Q: This site on a phage XkdN-like protein from Enterococcaceae mixes nonpolar helical surface with charged side chains and exposed backbone. How can a nanobody cover the oily parts while satisfying the polar groups that lose their water?

The target sequence: MNIKSFMMEVVGDTKEVKLDRFEEPFVIEAISETENDRLKKVHTTKRRSKAGNTVKDLDTDKYGDALLARCVKTPDLQDAELQGYYKTEGSATDTLKAMLLAGEYANLTKEVLELNGFNESEDELKEEVKD

The starting nanobody: QVQLQESGGGLVQPGGSLRLSCAASGFTISTRAMGWFRQAPGKEREFVAASIQRLGATNYADSVKGRFTISTDNAKNTVYLQMNSLNSGDTAVYYCAAGGGINFYVSRLGYYAYWGQGTQVTVSS

Co-folded model of the target and the binder:
């Protein structure tokens, strides 16, 4: 076994997502598990079960919003001019939500989940259902 | 074909417990968001709990946190809802649901592609 063959730069895949209202496509990227884990931890709270065990509760809505915003490479959601236009200064997540129609946001969610390998494509899921 | 079959409903006194089961066939539960919803007479179907195994996550409606626990058994391809400290507000038909895949927004009915027929839970003294 050659350990050096496992020494690779972590470069996430990218994909263009064309939303018809915009002249330029959005570009999304996959992220490392280190970054994904960080996002999950930010949105996780702890409570104690009746059995006395620690239970972790991930706020999946907030985690999803954070993941989407983190995965958008283009446009730069941190750009001050963009945030000023939408009146969402200081918040990439609010900026992304202000930019998009509900259906566009749902489409971007689907694409981000597929690109990061959390979902199989529509065709792969249909094959699973067929047996 | 995809099927979800709930069981375990019934009549229980306030403060009691029930465990609901949802046996799935035609897909593997570990690859999808699995959820429980409920509908009381004359009310809209509302979110109860969800499990997203690939994210290592569970989510609960505020009204059931601390009382209800969702769990899974992959070997049986079955999802459970343990309901403790039941009160009259928990009386409803309980539905098992499965997403077309993984999703973050598990409290939204529109993200679930498959539904069971429901099982009645009645909390009455």
């Amino acid at each position: 076994m050659n350990i050096k063959s496992f020494m690779m730069e972590v470069v996430g895949d990218t994909k263009e997502v064309k939303l018809d209202r915009f002249e330029e496509p959005f570009v999304i990227e996959a992220i490392s598990e280190t970054e994904n884990d960080r996002l999950k931890k930010v949105h996780t709270t702890k409570r104690r079960s009746k059995a006395g065990n620690t239970v972790k509760d991930l706020d999946t809505d907030k985690y999803g919003d954070a993941l989407l915003a983190r995965c958008v490479k283009t446009p730069d959601l941190q750009d001050a001019e963009l945030q000023g236009y939408y009146k969402t200064e200081g918040s990439a997540t609010d900026t992304l939500k202000a930019m998009l129609l509900a259906g566009e946001y749902a489409n971007l969610t689907k694409e981000v989940l597929e690109l990061n390998g959390f979902n199989e494509s529509e065709d792969e899921l249909k094959e699973e259902v067929k047996d | 074909q995809v099927q979800l079959q709930e069981s375990g409903g019934g009549l229980v006194q306030p403060g009691g417990s029930l465990r609901l089961s949802c046996a799935a066939s035609g897909f593997t539960i570990s690859t999808r968001a699995m959820g429980w919803f409920r509908q009381a007479p004359g009310k809209e179907r509302e979110f109860v709990a969800a499990s997203i195994q690939r994210l290592g996550a569970t989510n609960y409606a505020d009204s059931v946190k601390g009382r209800f626990t969702i769990s899974t058994d992959n070997a049986k391809n079955t999802v459970y809802l343990q309901m403790n400290s039941l009160n009259s507000g928990d009386t409803a038909v309980y539905y098992c649901a499965a997403g077309g895949g993984i999703n973050f927004y598990v409290s939204r009915l529109g993200y679930y592609a498959y539904w069971g027929q429901g099982t009645q839970v009645t909390v009455s003294s």

A: We can compare each trial with the template, the best design so far. Structures and binding changes alike are computed, not measured, and reflect how a model judges each variant's interface. Numbering is sequential along each chain, not an antibody scheme.

Q: What does G26K+F27N do in CDR1?

A: Predicted binding is about unchanged, and the template stays. Binder G26 grazes target E128 and V129, and binder F27 rests against E128; neither replacement keeps a steady contact. Hydrogen bonds from binder T28 and T31 to target E128 also disappear, which suggests that this patch contributes little.

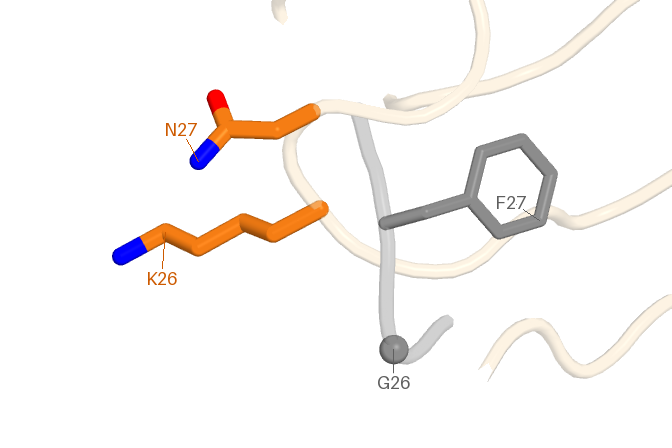
G26K+F27N, with the old binder laid onto the new pose: old side chains are gray, new ones orange, and target residues blue, though none is close enough to draw here. Throughout, dashed lines are the polar contacts of just the one model drawn; the text counts only contacts that most of the models share.

Q: And F104Y+Y105D in CDR3?

A: It is predicted to bind far worse. Binder F104 nestles among target Y63, G64, L67, L68, T109 and L113, while binder Y105 lies against target D61 and hydrogen-bonds to D65. The variant cannot be placed reliably. Plausibly, a hydroxyl is costly in that largely nonpolar pocket, and aspartate is repelled by the two acids.

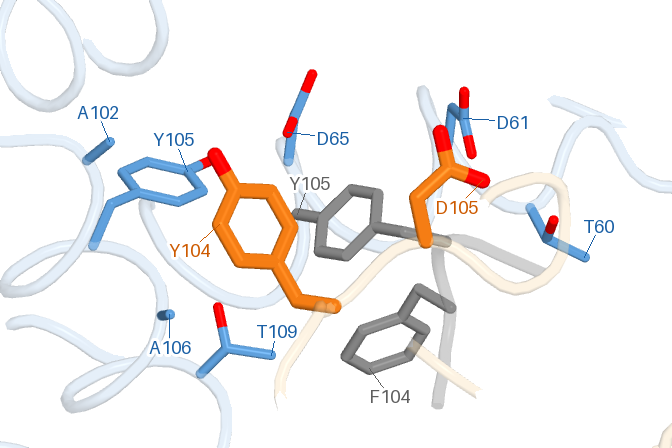
F104Y+Y105D laid onto the template's pose, near target T60, D61, D65, Y105 and T109.

Q: What about R54K+I102F+F104L?

A: The predicted effect is strongly negative. In the template, binder R54 hydrogen-bonds to the target's F118 backbone and forms a salt bridge with E120, while binder I102 contacts target N119. Both change along with the pocket residue, and with no dependable structure, the loss cannot be assigned to any one substitution.

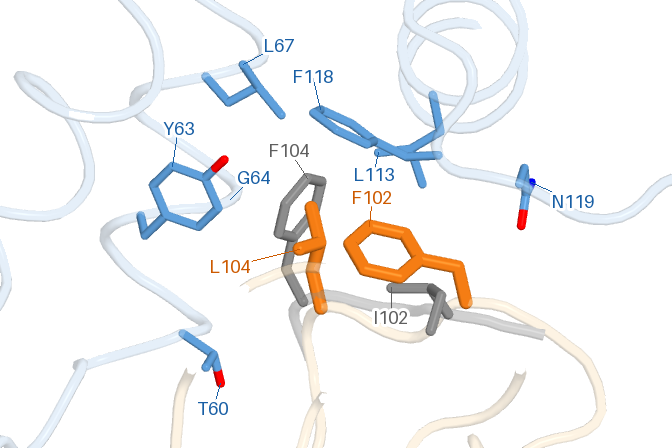
I102F+F104L with target T60, Y63, L67, L113, F118 and N119.

Q: How does F104N+S107N fare?

A: It underperforms badly in silico, and its placement is uncertain. Binder S107 has no stable contact to lose, so suspicion falls on F104N, which offers the nonpolar pocket a small polar amide in place of a ring.

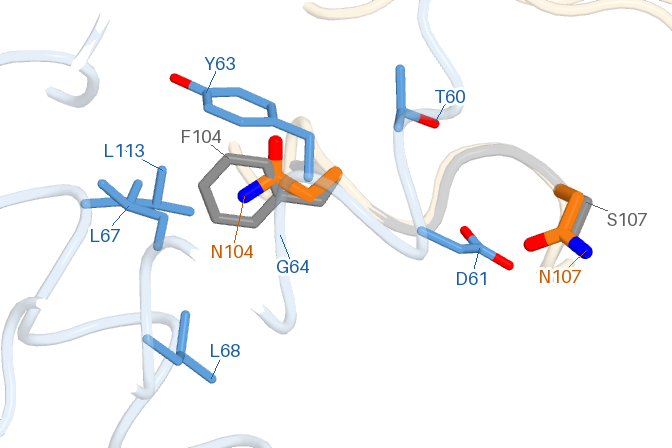
F104N+S107N laid onto the template's pose, near target Y63, G64, L67, L68 and L113.

Q: What happens with G26W+F104Y?

A: This is expected to be a much weaker binder, with no trustworthy docking. Binder position 26 is peripheral and has tolerated lysine, so the pocket tyrosine is the likelier cause, although a bulky tryptophan could contribute.

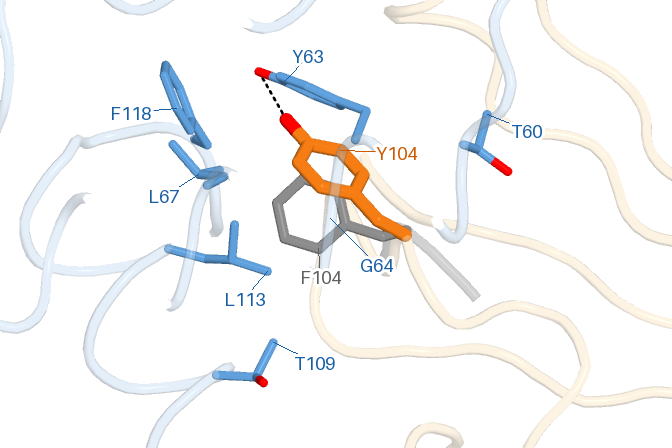
F104Y among target Y63, G64, L67, T109, L113 and F118.

Q: And L55R+F104E+Y105W?

A: It is predicted to weaken binding greatly. Binder L55 normally sits against target Y63 and F118, so two hydrophobic contacts become charged, while the tyrosine that bonds to target D65 is replaced. The new contacts are unresolved, but the cost of burying charge is a reasonable explanation.

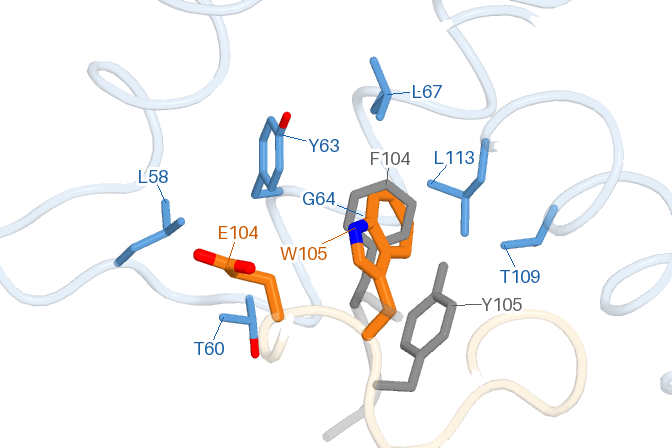
F104E+Y105W with target L58, T60, Y63, L67, T109 and L113.

Q: What does T58D+I102V+Y105R do?

A: It outperforms in silico and becomes the template. Binder R105 forms salt bridges with target D61 and D65 and hydrogen-bonds to the D61 backbone, answering a negative patch that tyrosine could not neutralize. Binder V102 keeps the backbone hydrogen bond to target N119.

In CDR2, D58 pairs backbone to backbone with target L58, which threonine only brushed. Binder N59 trades its bond to target T60 for bonds to D57 and the L58 backbone, and binder Y60 meets target V55. Both charge matching and strand pairing may help; this trial does not separate them.

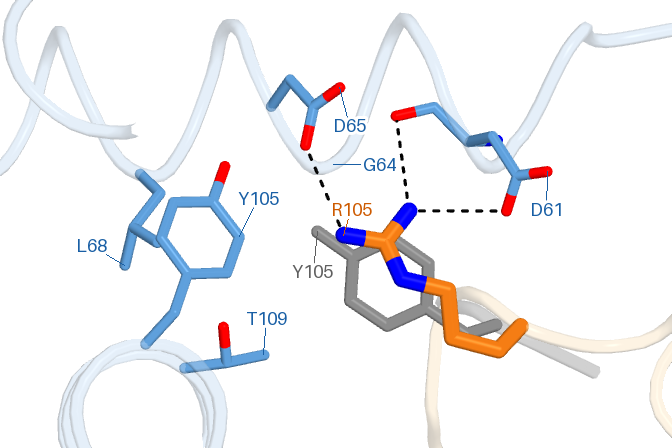
Y105R with target D61, G64, D65, L68, Y105 and T109.

Q: From that template, what about G101Y+V106T?

A: The predicted effect is sharply negative, leaving no reliable arrangement. Binder G101 and V106 only skim target N119 and T60, respectively, so their contacts explain little. The loop may need glycine's small size or flexibility.

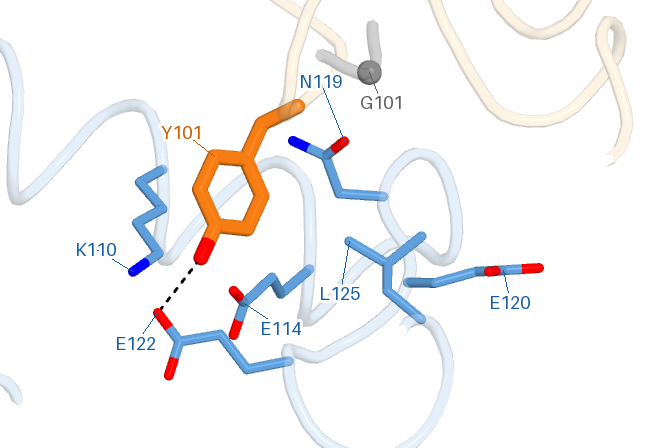
G101Y with target K110, E114, N119, E120, E122 and L125.

Q: And N103E+R105Y?

A: It is predicted to bind much worse, with its position unsettled. Restoring tyrosine removes the charge that pairs with target D61 and D65. Yet the starting design docks with that tyrosine, so the new glutamate, at a position bordering target L113, may add a penalty of its own.

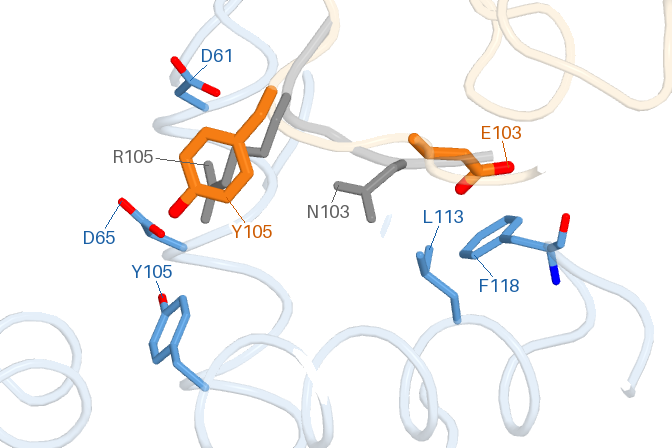
N103E+R105Y laid onto the template's pose, near target D61, D65, Y105, L113 and F118.

Q: How does F104L+S107A compare?

A: It is predicted to strengthen binding, and both substitutions carry forward. Binder L104 keeps the backbone hydrogen bond to target T60 and contact with Y63 and L113, while giving up the ring's contacts with G64, L67 and T109. Binder position 107 makes no steady contact either way.

Lost contacts do not explain a gain, though leucine may fit more comfortably while remaining hydrophobic. The result also suggests that F104L alone does not account for the loss with R54K+I102F+F104L.

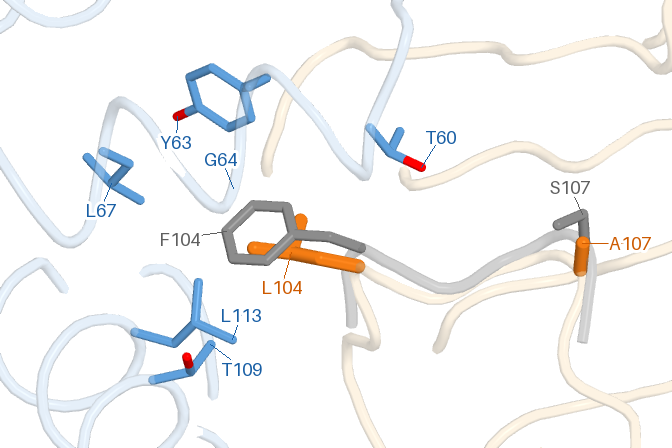
F104L+S107A with target T60, Y63, G64, L67, T109 and L113.

Q: What about G99A+N103I?

A: This is expected to be a stronger binder, and it is the new template. Neither position steadily touches the target before or after, so the effect may come through loop shape. Elsewhere, binder R54 regains its bond to the target's F118 backbone, binder K65 reaches target R47, and binder L104 meets target G64. Binder V2 and T28 let go of target V129 and E128.

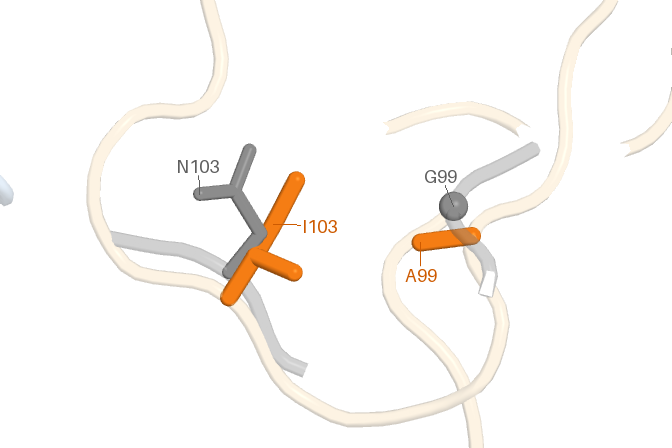
G99A+N103I, with no target residue close enough to draw.

Q: What follows from L55M+L104T?

A: It underperforms in silico. Binder M55 preserves leucine's backbone bond to target K40 and its contacts with Y63 and F118. Binder T104 still bonds to target T60 but loses Y63 and L113, suggesting that threonine is too short and polar for the pocket.

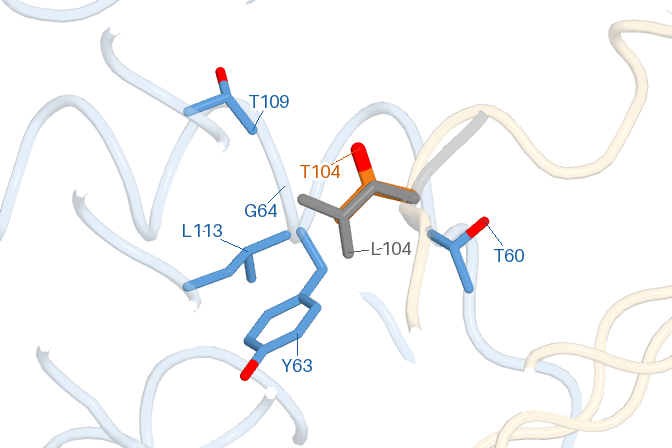
L104T with target T60, Y63, G64, T109 and L113.

Q: And R54Q+V106S?

A: It is predicted to weaken binding severely, and no credible complex emerges. Binder R54 both lies against target F118 and bonds to its backbone, which the shorter, neutral glutamine may not manage. Binder V106 has only marginal contact with target T60, but its replacement could affect the loop.

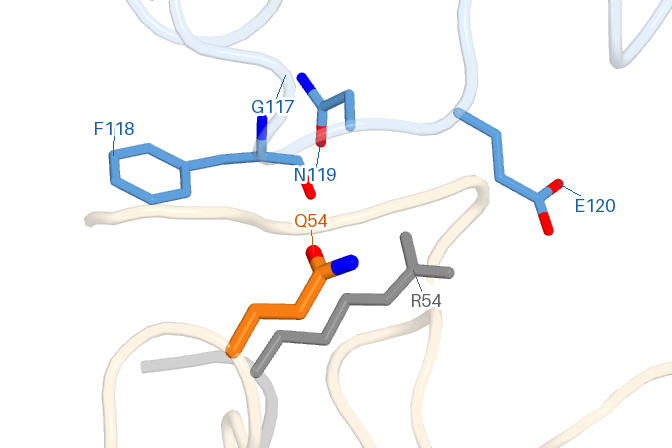
R54Q beside target G117, F118, N119 and E120.

Q: How does L55I+D58I do?

A: The predicted effect is negative. Binder I55 retains target K40, Y63 and F118 as partners, and binder I58 retains the backbone pairing with target L58. The contacts do not explain the decline.

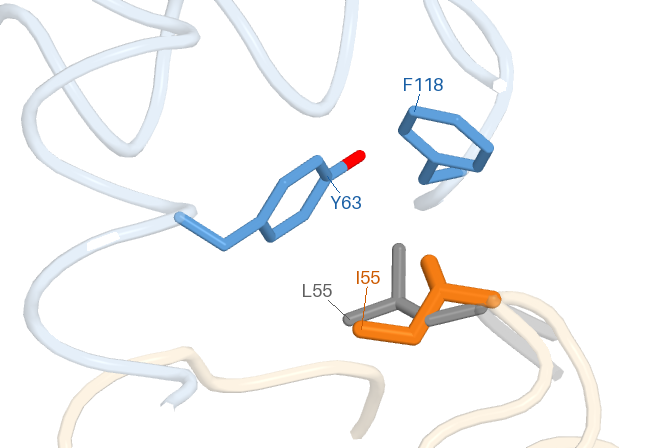
L55I beside target Y63 and F118.

Q: What about L55R+N59V?

A: This is expected to be a far weaker binder, and its orientation is uncertain. Arginine brings charge to where binder L55 covers target Y63 and F118. Valine has no hydrogen-bonding side chain to replace binder N59 beside target D57 and L58. Either could be responsible.

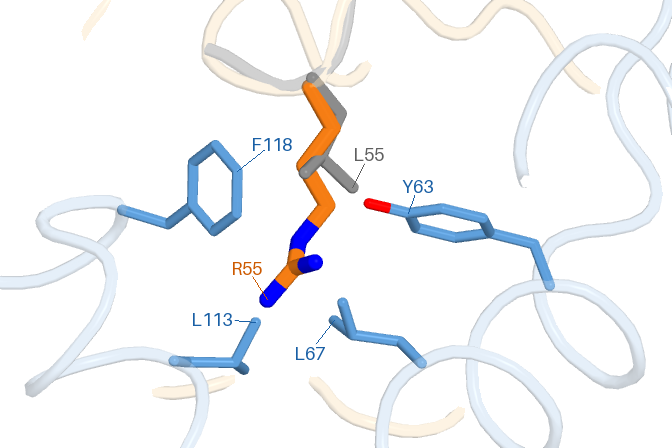
L55R laid onto the template's pose, near target Y63, L67, L113 and F118.

Q: And L55Y+G56D?

A: It underperforms heavily in silico, without a dependable placement. Tyrosine may crowd target Y63 and F118. Binder G56 lies near target K40, but any attraction for aspartate might be outweighed by losing glycine's backbone freedom.

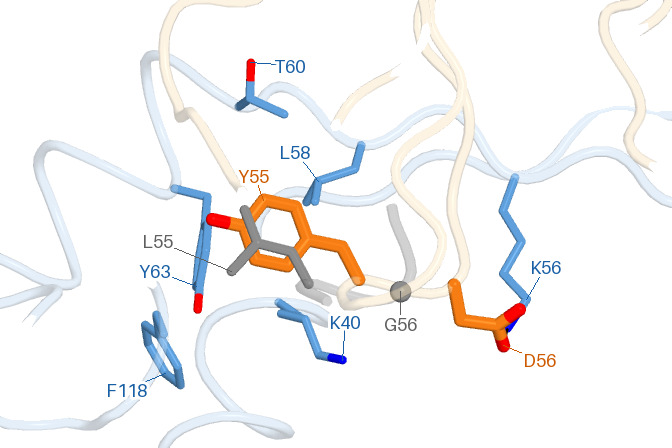
L55Y+G56D with target K40, K56, L58, T60, Y63 and F118.

Q: What does D58F+V102E+R105H do?

A: It is predicted to bind far worse, and the new contacts cannot be trusted. Binder V102 touches target L113 and F118 in this template, an unpromising place for glutamate. Histidine, shorter than arginine and mostly neutral, probably cannot sustain the salt bridges to target D61 and D65. The share of D58F is unclear.

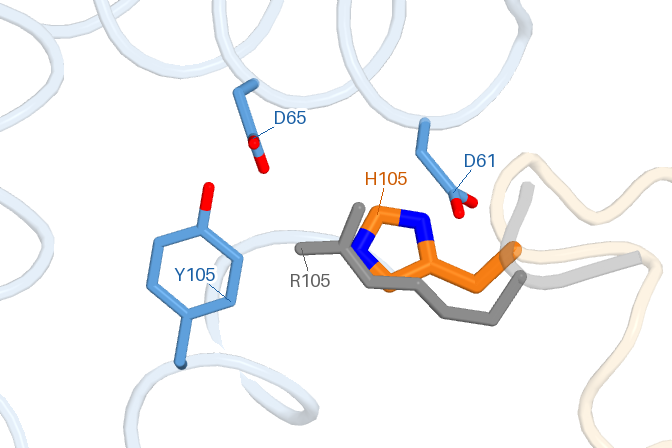
R105H with target D61, D65 and Y105.

Q: And R54S+N59E+V102F?

A: The predicted effect is strongly negative, and the nanobody shifts. Binder S54 loses target F118, while binder F102 keeps its nonpolar contacts but loses the bond to target N119. Binder E59 hydrogen-bonds to target T60, yet sits close to the like charge of target D59.

New bonds appear, including a salt bridge from binder R32 to target D123, but binder L55 leaves target K40, Y63 and F118. The additions apparently cannot compensate for the lost anchors.

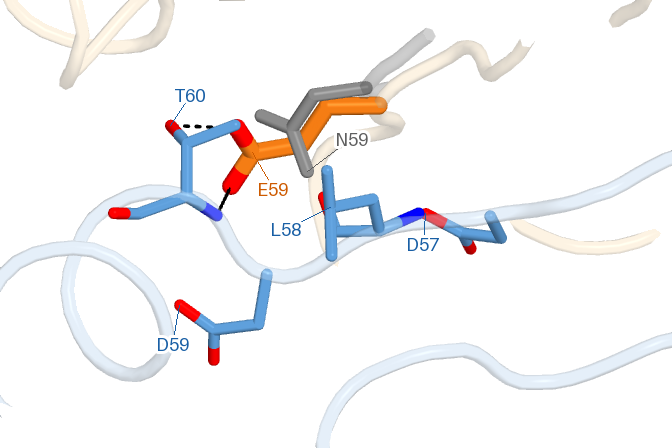
N59E with target D57, L58, D59 and T60.

Q: Which design is best overall?

A: The template carrying T58D+G99A+I102V+N103I+F104L+Y105R+S107A. It is predicted to bind far better than the start, with a confidently modelled interface.

Its sequence: QVQLQESGGGLVQPGGSLRLSCAASGFTISTRAMGWFRQAPGKEREFVAASIQRLGADNYADSVKGRFTISTDNAKNTVYLQMNSLNSGDTAVYYCAAAGGVILRVARLGYYAYWGQGTQVTVSS

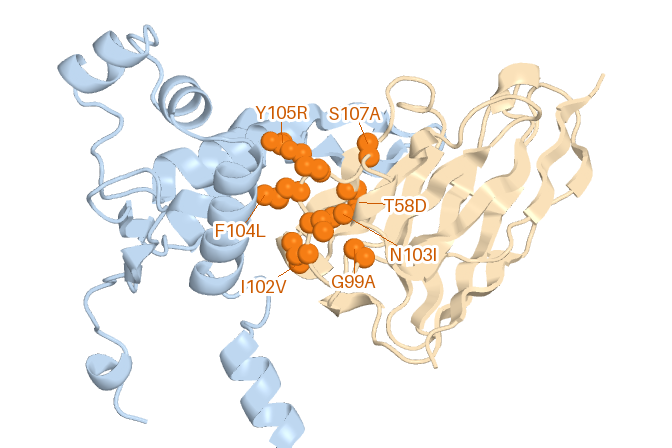
The whole final complex, with the target pale blue, the binder pale orange and side chains that differ from the start as orange spheres.

Q: What does this target want from a binder?

A: The predictions favor moderately sized hydrophobic residues bordered by well-matched polar ones. Binder L55, V102 and L104 cover the target's Y63, L113 and F118 patch. Binder R105 pairs with target D61 and D65, and binder R54 holds target F118. Binder D58, N59 and Y60 run along the target's strand at D57 and L58, with backbone bonds and the asparagine amide, while framework K65 adds a salt bridge to target D57. Binder A99, I103 and A107 accompany gains, perhaps indirectly, and the CDR1 contacts appear dispensable.

The predictions disfavor polar or charged residues at binder position 104, including tyrosine, charge or extra bulk at 55 and 102, acids at 59, 103 and 105, and replacing R54, R105, G56 or G101. Because every trial combines substitutions, these preferences for individual positions remain inferences.